User: A lone phenylalanine sits among the many charged residues at this site on an Archease domain-containing protein from Flexistipes. How does my 73-residue minibinder meet it?

Target: MNDYEIIDTTADTGVNAKGSDLTDLCRNLLRGFYCIAFDKKAYVFNQVEYSNLKTLTFENPEDLIFSLLNEAVYLLYTKNSLIYPVSISGNEVKYSIFKNTEYIETEIKAATKHKLSVKKTGENFEAVVILDL

Starting binder: GLIYGGEPVKIPEIIYRMADPKGEPASIEIFLYDADDDAEDAEPVAVLNFTFPDDADYEAFQKALEALIAAQQ

Structure prediction before any mutation:
């Protein structure tokens, strides 16, 4: 499996991603999220701004994914902005917000708890998140 | 070390599933492997599945499990 794959079945639209740590996992989940939003085969973060970092607290990896992707929905569709996870320490993720320059093709209403799962294998992660379109 | 069925085991793989609002409780699947089996295609000797109707119980179990795994390193 690549670092992320789009789930696109009759019933479900979402992202299946893997990462070498939680930060990498979150970045790859967001790459899949932006592939869907921008209707692209692949997405690469560019022009990331590292000033004015924000912090989000989370209880566990599954809560992190749910909270971070729903913040991505809010930022993209209300502020025309992108989210980029910079680092995770303890139960806090630090992330940057910067202006979107992509054409938004698809409305994503929310990341859902439906089938939300995190597989941990040693230090490696794999996660599934289903999106409400 | 961890013992299951009289044999030494390790826990290299866990699946955490968030509670689904449509009726599935949160769950944790724990994959037990023979302690000495490092093969890439190894199969678990047992798979334990725990469900948690209460999110507080899920979180407490998850924290204890992660602490147990950390102590085995």
């Amino acid at each position: 499996m690549n670092d992320y794959e789009i789930i696109d079945t009759t019933a479900d639209t979402g992202v299946n991603a893997k990462g070498s740590d939680l930060t990498d996992l979150c970045r790859n989940l967001l790459r899949g999220f932006y592939c869907i939003a921008f209707d692209k085969k692949a997405y690469v973060f560019n022009q990331v701004e590292y000033s004015n970092l924000k912090t989000l607290t989370f209880e566990n990896p599954e809560d992190l994914i749910f909270s971070l992707l729903n913040e991505a929905v809010y930022l993209l569709y209300t502020k025309n902005s992108l989210i980029y996870p910079v680092s995770i320490s303890g139960n806090e993720v630090k992330y940057s917000i910067f202006k979107n320059t992509e054409y938004i093709e698809t409305e994503i209403k929310a990341a859902t708890k439906h089938k939300l799962s995190v597989k941990k294998t040693g230090e490696n992660f794999e996660a599934v998140v289903i999106l409400d379109l | 070390g961890l013992i299951y069925g009289g044999e030494p085991v390790k826990i290299p793989e866990i699946i955490y599933r968030m509670a689904d609002p449509k009726g599935e409780p949160a769950s944790i699947e724990i994959f037990l492997y023979d302690a000495d089996d490092d093969a890439e295609d190894a199969e678990p000797v047992a798979v334990l599945n725990f469900t948690f109707p209460d999110d507080a119980d899920y979180e407490a179990f998850q924290k204890a499990l992660e602490a147990l795994i950390a102590a085995q390193q």

Model: The binder's first strand pairs with the target strand around V118 and K120. Binder M18, in the following loop, rests against that phenylalanine, F66, and a binder helix adds polar contacts. All structures and outcomes here are computed predictions rather than measurements.

User: How does I14V affect recognition of the target?

Model: Predicted recognition improves, making this the running best. Both residues form the same backbone hydrogen bond with target K120, so the contacts don't explain why the smaller valine is preferred.

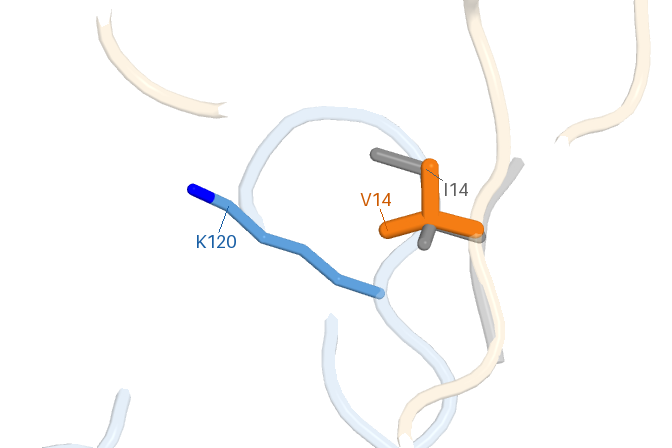
I14V beside target K120, with the old side chain gray, the new one orange and the target blue. These views use one predicted model apiece and draw its polar contacts as dashes; some don't hold up in repeat predictions, and the text doesn't count them.

User: Does Y16I+M18Y disrupt association?

Model: Yes, severely: the prediction finds no reliable binding arrangement. In the running best, binder Y16 and M18 both lean on target E62, and their backbones bond to target V118 and L116, respectively. This step cannot separate the two mutations.

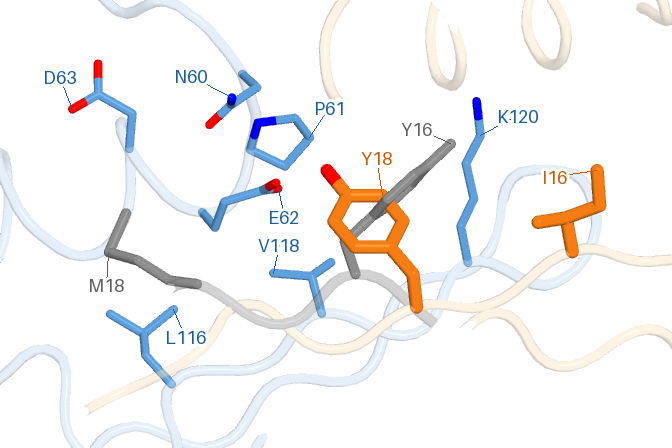
Y16I+M18Y laid onto the earlier pose, near target E62, L116 and V118.

User: With R17L, is binding tightened or loosened?

Model: Loosened, by the look of the prediction. Binder R17 only grazes target L116 and S117, and leucine makes no consistent contact. A polar side chain may suit this peripheral strand position better.

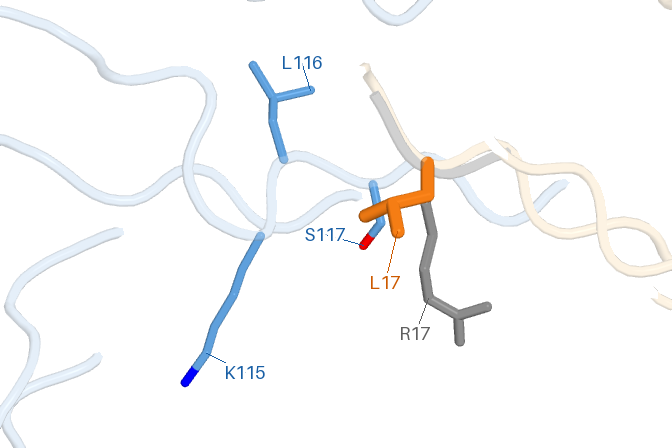
R17L beside target K115, L116 and S117.

User: How would I15Y change the interaction?

Model: It would be expected to weaken it greatly. Either side chain lies against target K119, so the contacts leave this unexplained. Perhaps branched isoleucine supports the paired strand better.

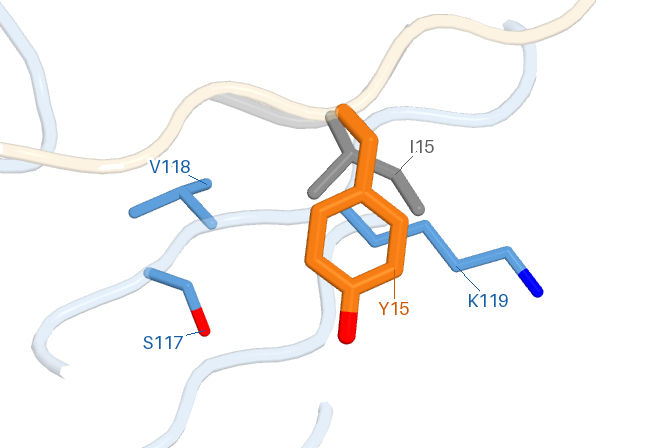
I15Y with target S117, V118 and K119.

User: Is Q62I+E66Y expected to keep, gain or lose binding?

Model: It is expected to lose heavily, with no dependable pose. On the binder helix, Q62 hydrogen-bonds to target N60 and E62, while E66 forms a salt bridge with target K120. The mutations remove both the amide and the charge, and either could matter.

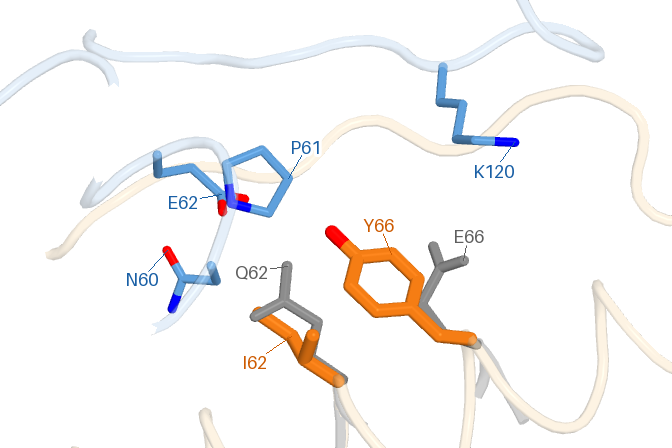
Q62I+E66Y near target N60, E62 and K120.

User: What does Y16M do to recognition?

Model: Predicted recognition suffers badly, and the binder's placement becomes uncertain. Methionine could still offer a backbone bond to target V118, which suggests that the tyrosine side chain, lying against target E62, matters in itself.

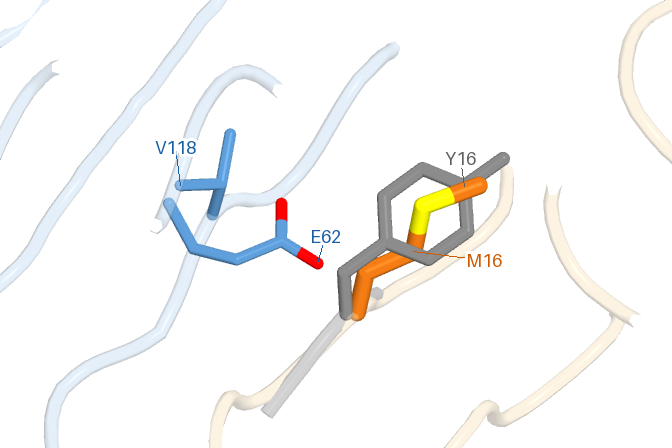
Y16M laid onto the earlier pose, with target E62 and V118.

User: Does M18P disrupt association?

Model: Yes, modelled association is severely disrupted, leaving no convincing pose. Binder M18 nestles among target E62, D63, F66, K113 and L116. Proline lacks that reach and has no amide hydrogen, so it may also spoil the backbone pairing with target L116.

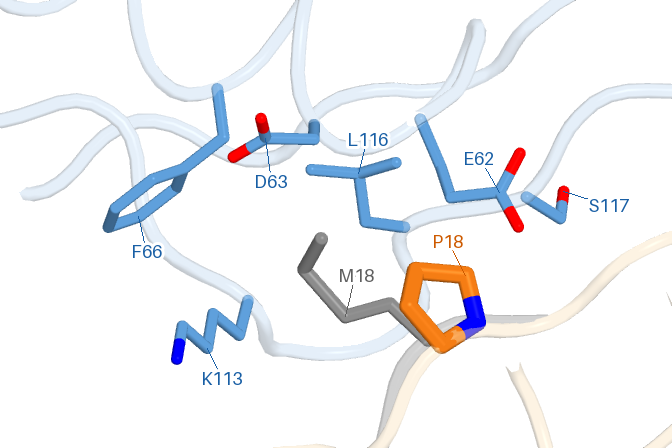
M18P laid onto the earlier pose, among target E62, F66, K113 and L116.

User: Does E66Q tighten or loosen binding?

Model: It loosens predicted binding sharply, and no clear pose emerges. Glutamine keeps roughly the shape of glutamate without its charge, which points to the salt bridge with target K120 as important.

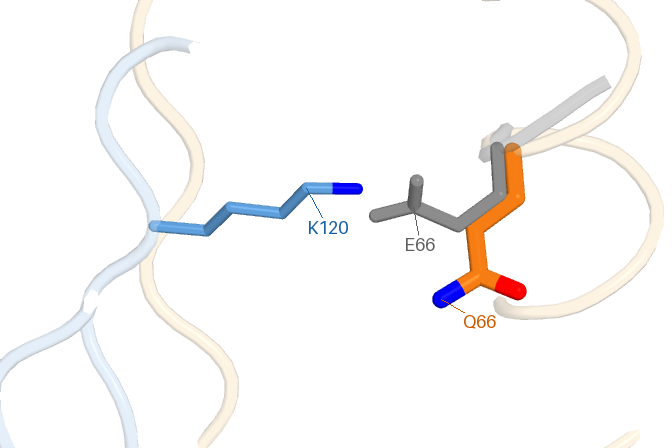
E66Q laid onto the earlier pose, beside target K120.

User: How would M18Y alone change the interaction?

Model: It would weaken it, according to the prediction. Tyrosine keeps the backbone bond and still touches target E62, K113 and L116, but loses target D63 and F66. Flexible methionine probably fits where a rigid ring cannot. The loss is milder than with Y16I+M18Y, implying that Y16I adds harm there.

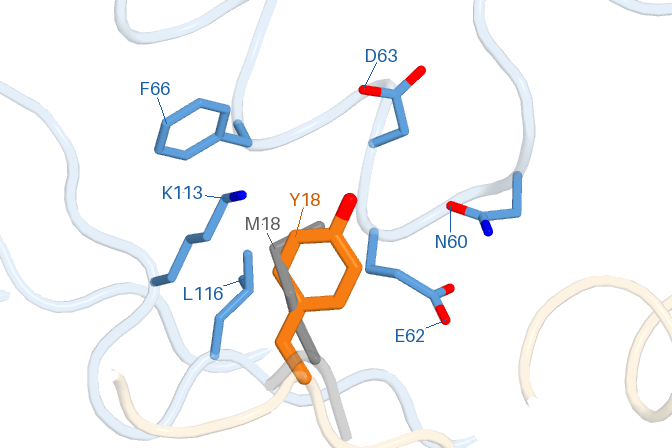
M18Y among target E62, D63, F66, K113 and L116.

User: Should I expect E66K to keep, gain or lose binding?

Model: Expect a large loss, with no trustworthy pose. Lysine would put a positive charge opposite target K120. Together with E66Q, this suggests that the binder needs an acid here.

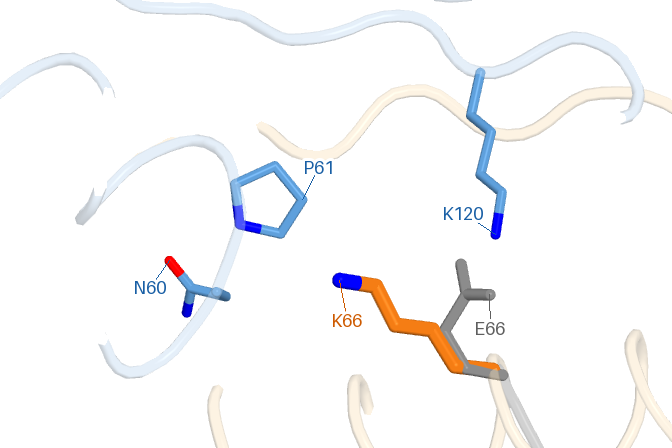
E66K laid onto the earlier pose, near target N60, P61 and K120.

User: Could you explain the effect of P12D+E13L on recognition?

Model: Computed recognition suffers greatly. In the running best, binder P12 makes a backbone bond with target G122, and E13 a salt bridge with target K119. The variant sits differently, with D12 at target Y50 and S51, and L13 against target Q47. Neither mutation can be blamed alone.

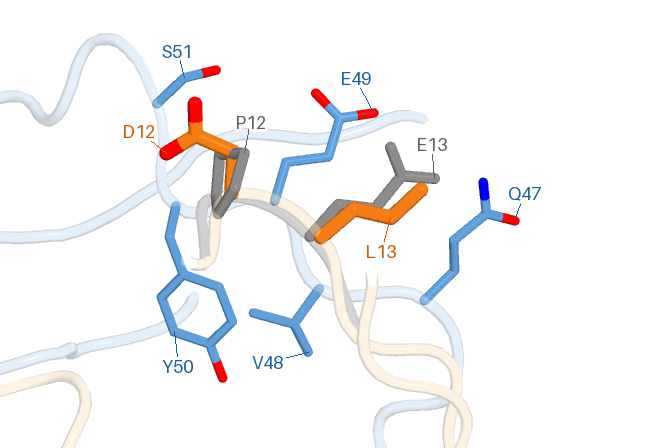
P12D+E13L near target Q47, Y50 and S51, with the old binder laid onto the new pose.

User: Does V14D+D20W disrupt association?

Model: Yes, the predicted disruption is large, and no pose is well defined. Binder V14 pairs with the backbone of target K120, and D20 hydrogen-bonds to target H114. Aspartate may destabilize the strand, or tryptophan may crowd the loop.

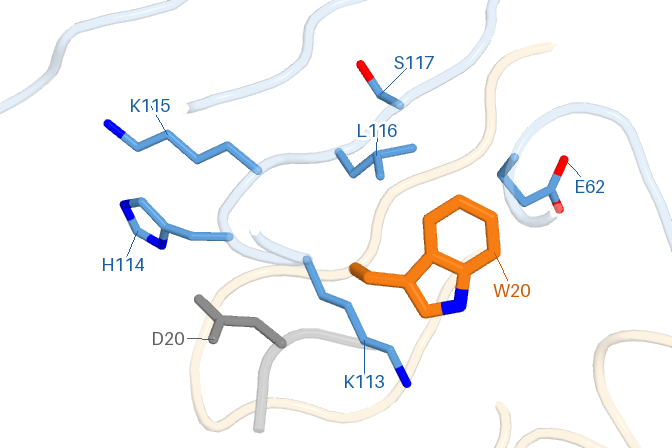
D20W from V14D+D20W, laid onto the earlier pose near target K113 and H114.

User: With E13W+Y16N, is binding tightened or loosened?

Model: Greatly loosened, as modelled. The binder shifts, with position 13 moving from target K119 to E49, and the backbone at 16 from target V118 to N46. Losing the salt bridge, the tyrosine ring or both could be responsible.

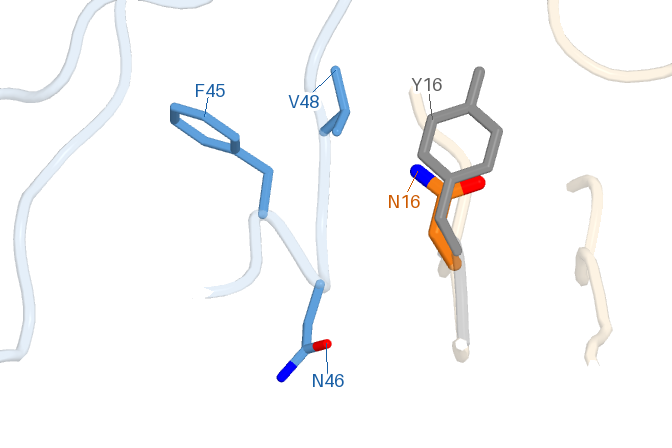
Y16N from E13W+Y16N near target F45, N46 and V48, with the old binder laid onto the new pose.

User: How would P12R change the interaction?

Model: It is predicted to strengthen it greatly, and joins I14V in the running best. The backbone bond to target G122 goes, and arginine only brushes target K120, T121 and G122, but binder E13 now rests on target T121. Removing proline may let the strand settle better, though the contacts hardly explain so large a gain.

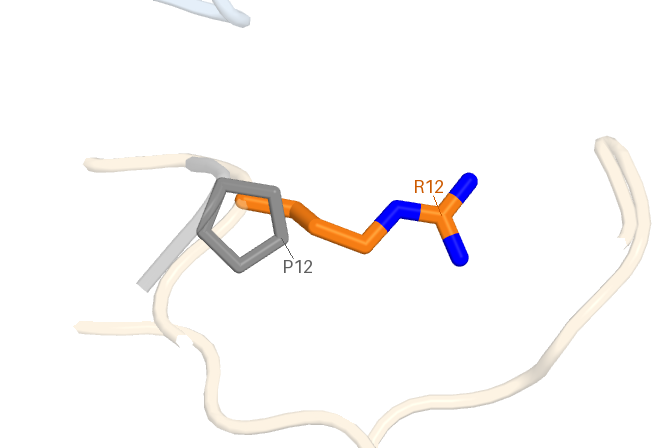
P12R, with no target residue close enough to be drawn.

User: Is P21D+E59K expected to keep, gain or lose binding?

Model: It is expected to gain, and both mutations enter the running best. Binder E59 has no stable contact, whereas K59 forms a salt bridge with the target's own E59. In the binder loop, D21 only skims target K113, where proline lay against it, and D20 takes up that packing. Binder Y16 loses its contact with target E62. The new charge pair is a plausible cause, but is not tested alone.

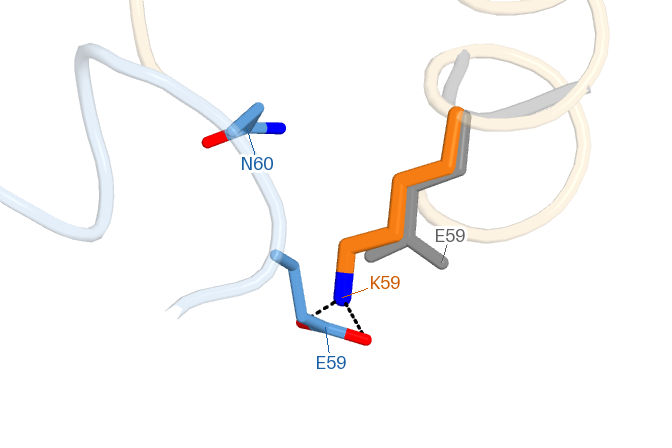
E59K from P21D+E59K, beside target E59 and N60.

User: What effect does Y16R have on recognition?

Model: Predicted recognition suffers severely. Arginine keeps the backbone bond to target V118 and adds a salt bridge with target E62, but binder E66 loses its bridge to target K120. That trade may be costly, as may the missing ring, since methionine also fares poorly here.

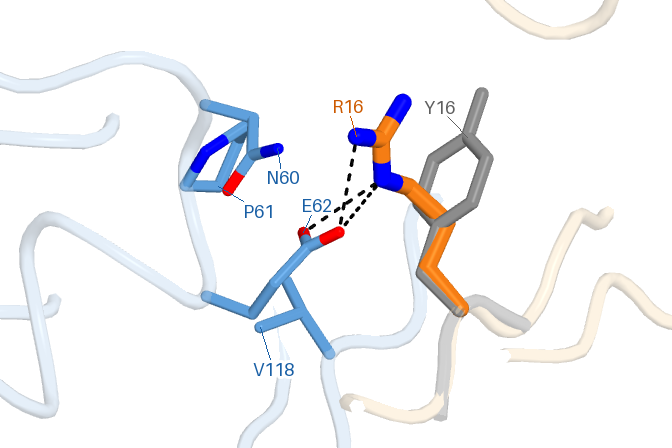
Y16R with target N60, P61, E62 and V118.

User: Which design is best overall?

Model: The one carrying P12R+I14V+P21D+E59K, which is predicted to bind far better than the start, with a confidently modelled interface.

Final binder: GLIYGGEPVKIREVIYRMADDKGEPASIEIFLYDADDDAEDAEPVAVLNFTFPDDADYKAFQKALEALIAAQQ

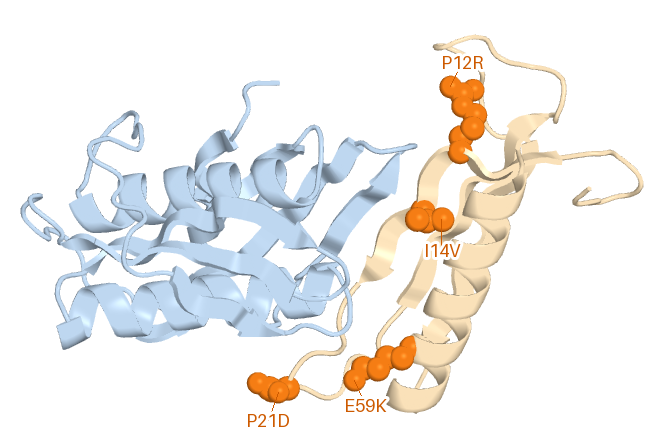
The final complex, with the target pale blue, the binder pale orange and the side chains that differ from the start as orange spheres.

User: What does this target want from a binder?

Model: The predictions favor a binder strand whose backbone pairs at positions 14 and 16 with target K120 and V118. Along it they prefer arginine over proline at 12, valine at 14, isoleucine at 15 and tyrosine at 16, followed by a flexible methionine at 18 reaching target F66. On the binder helix, they favor an acid at 66 facing target K120 and, less certainly, a lysine at 59 facing target E59. Binder Y58 and Q62 supply hydrogen bonds to target E62, though neither is tested alone.

They disfavor neutralizing or reversing the charge at binder position 66, replacing Y16, and placing tyrosine at 15, leucine at 17, or proline or tyrosine at 18.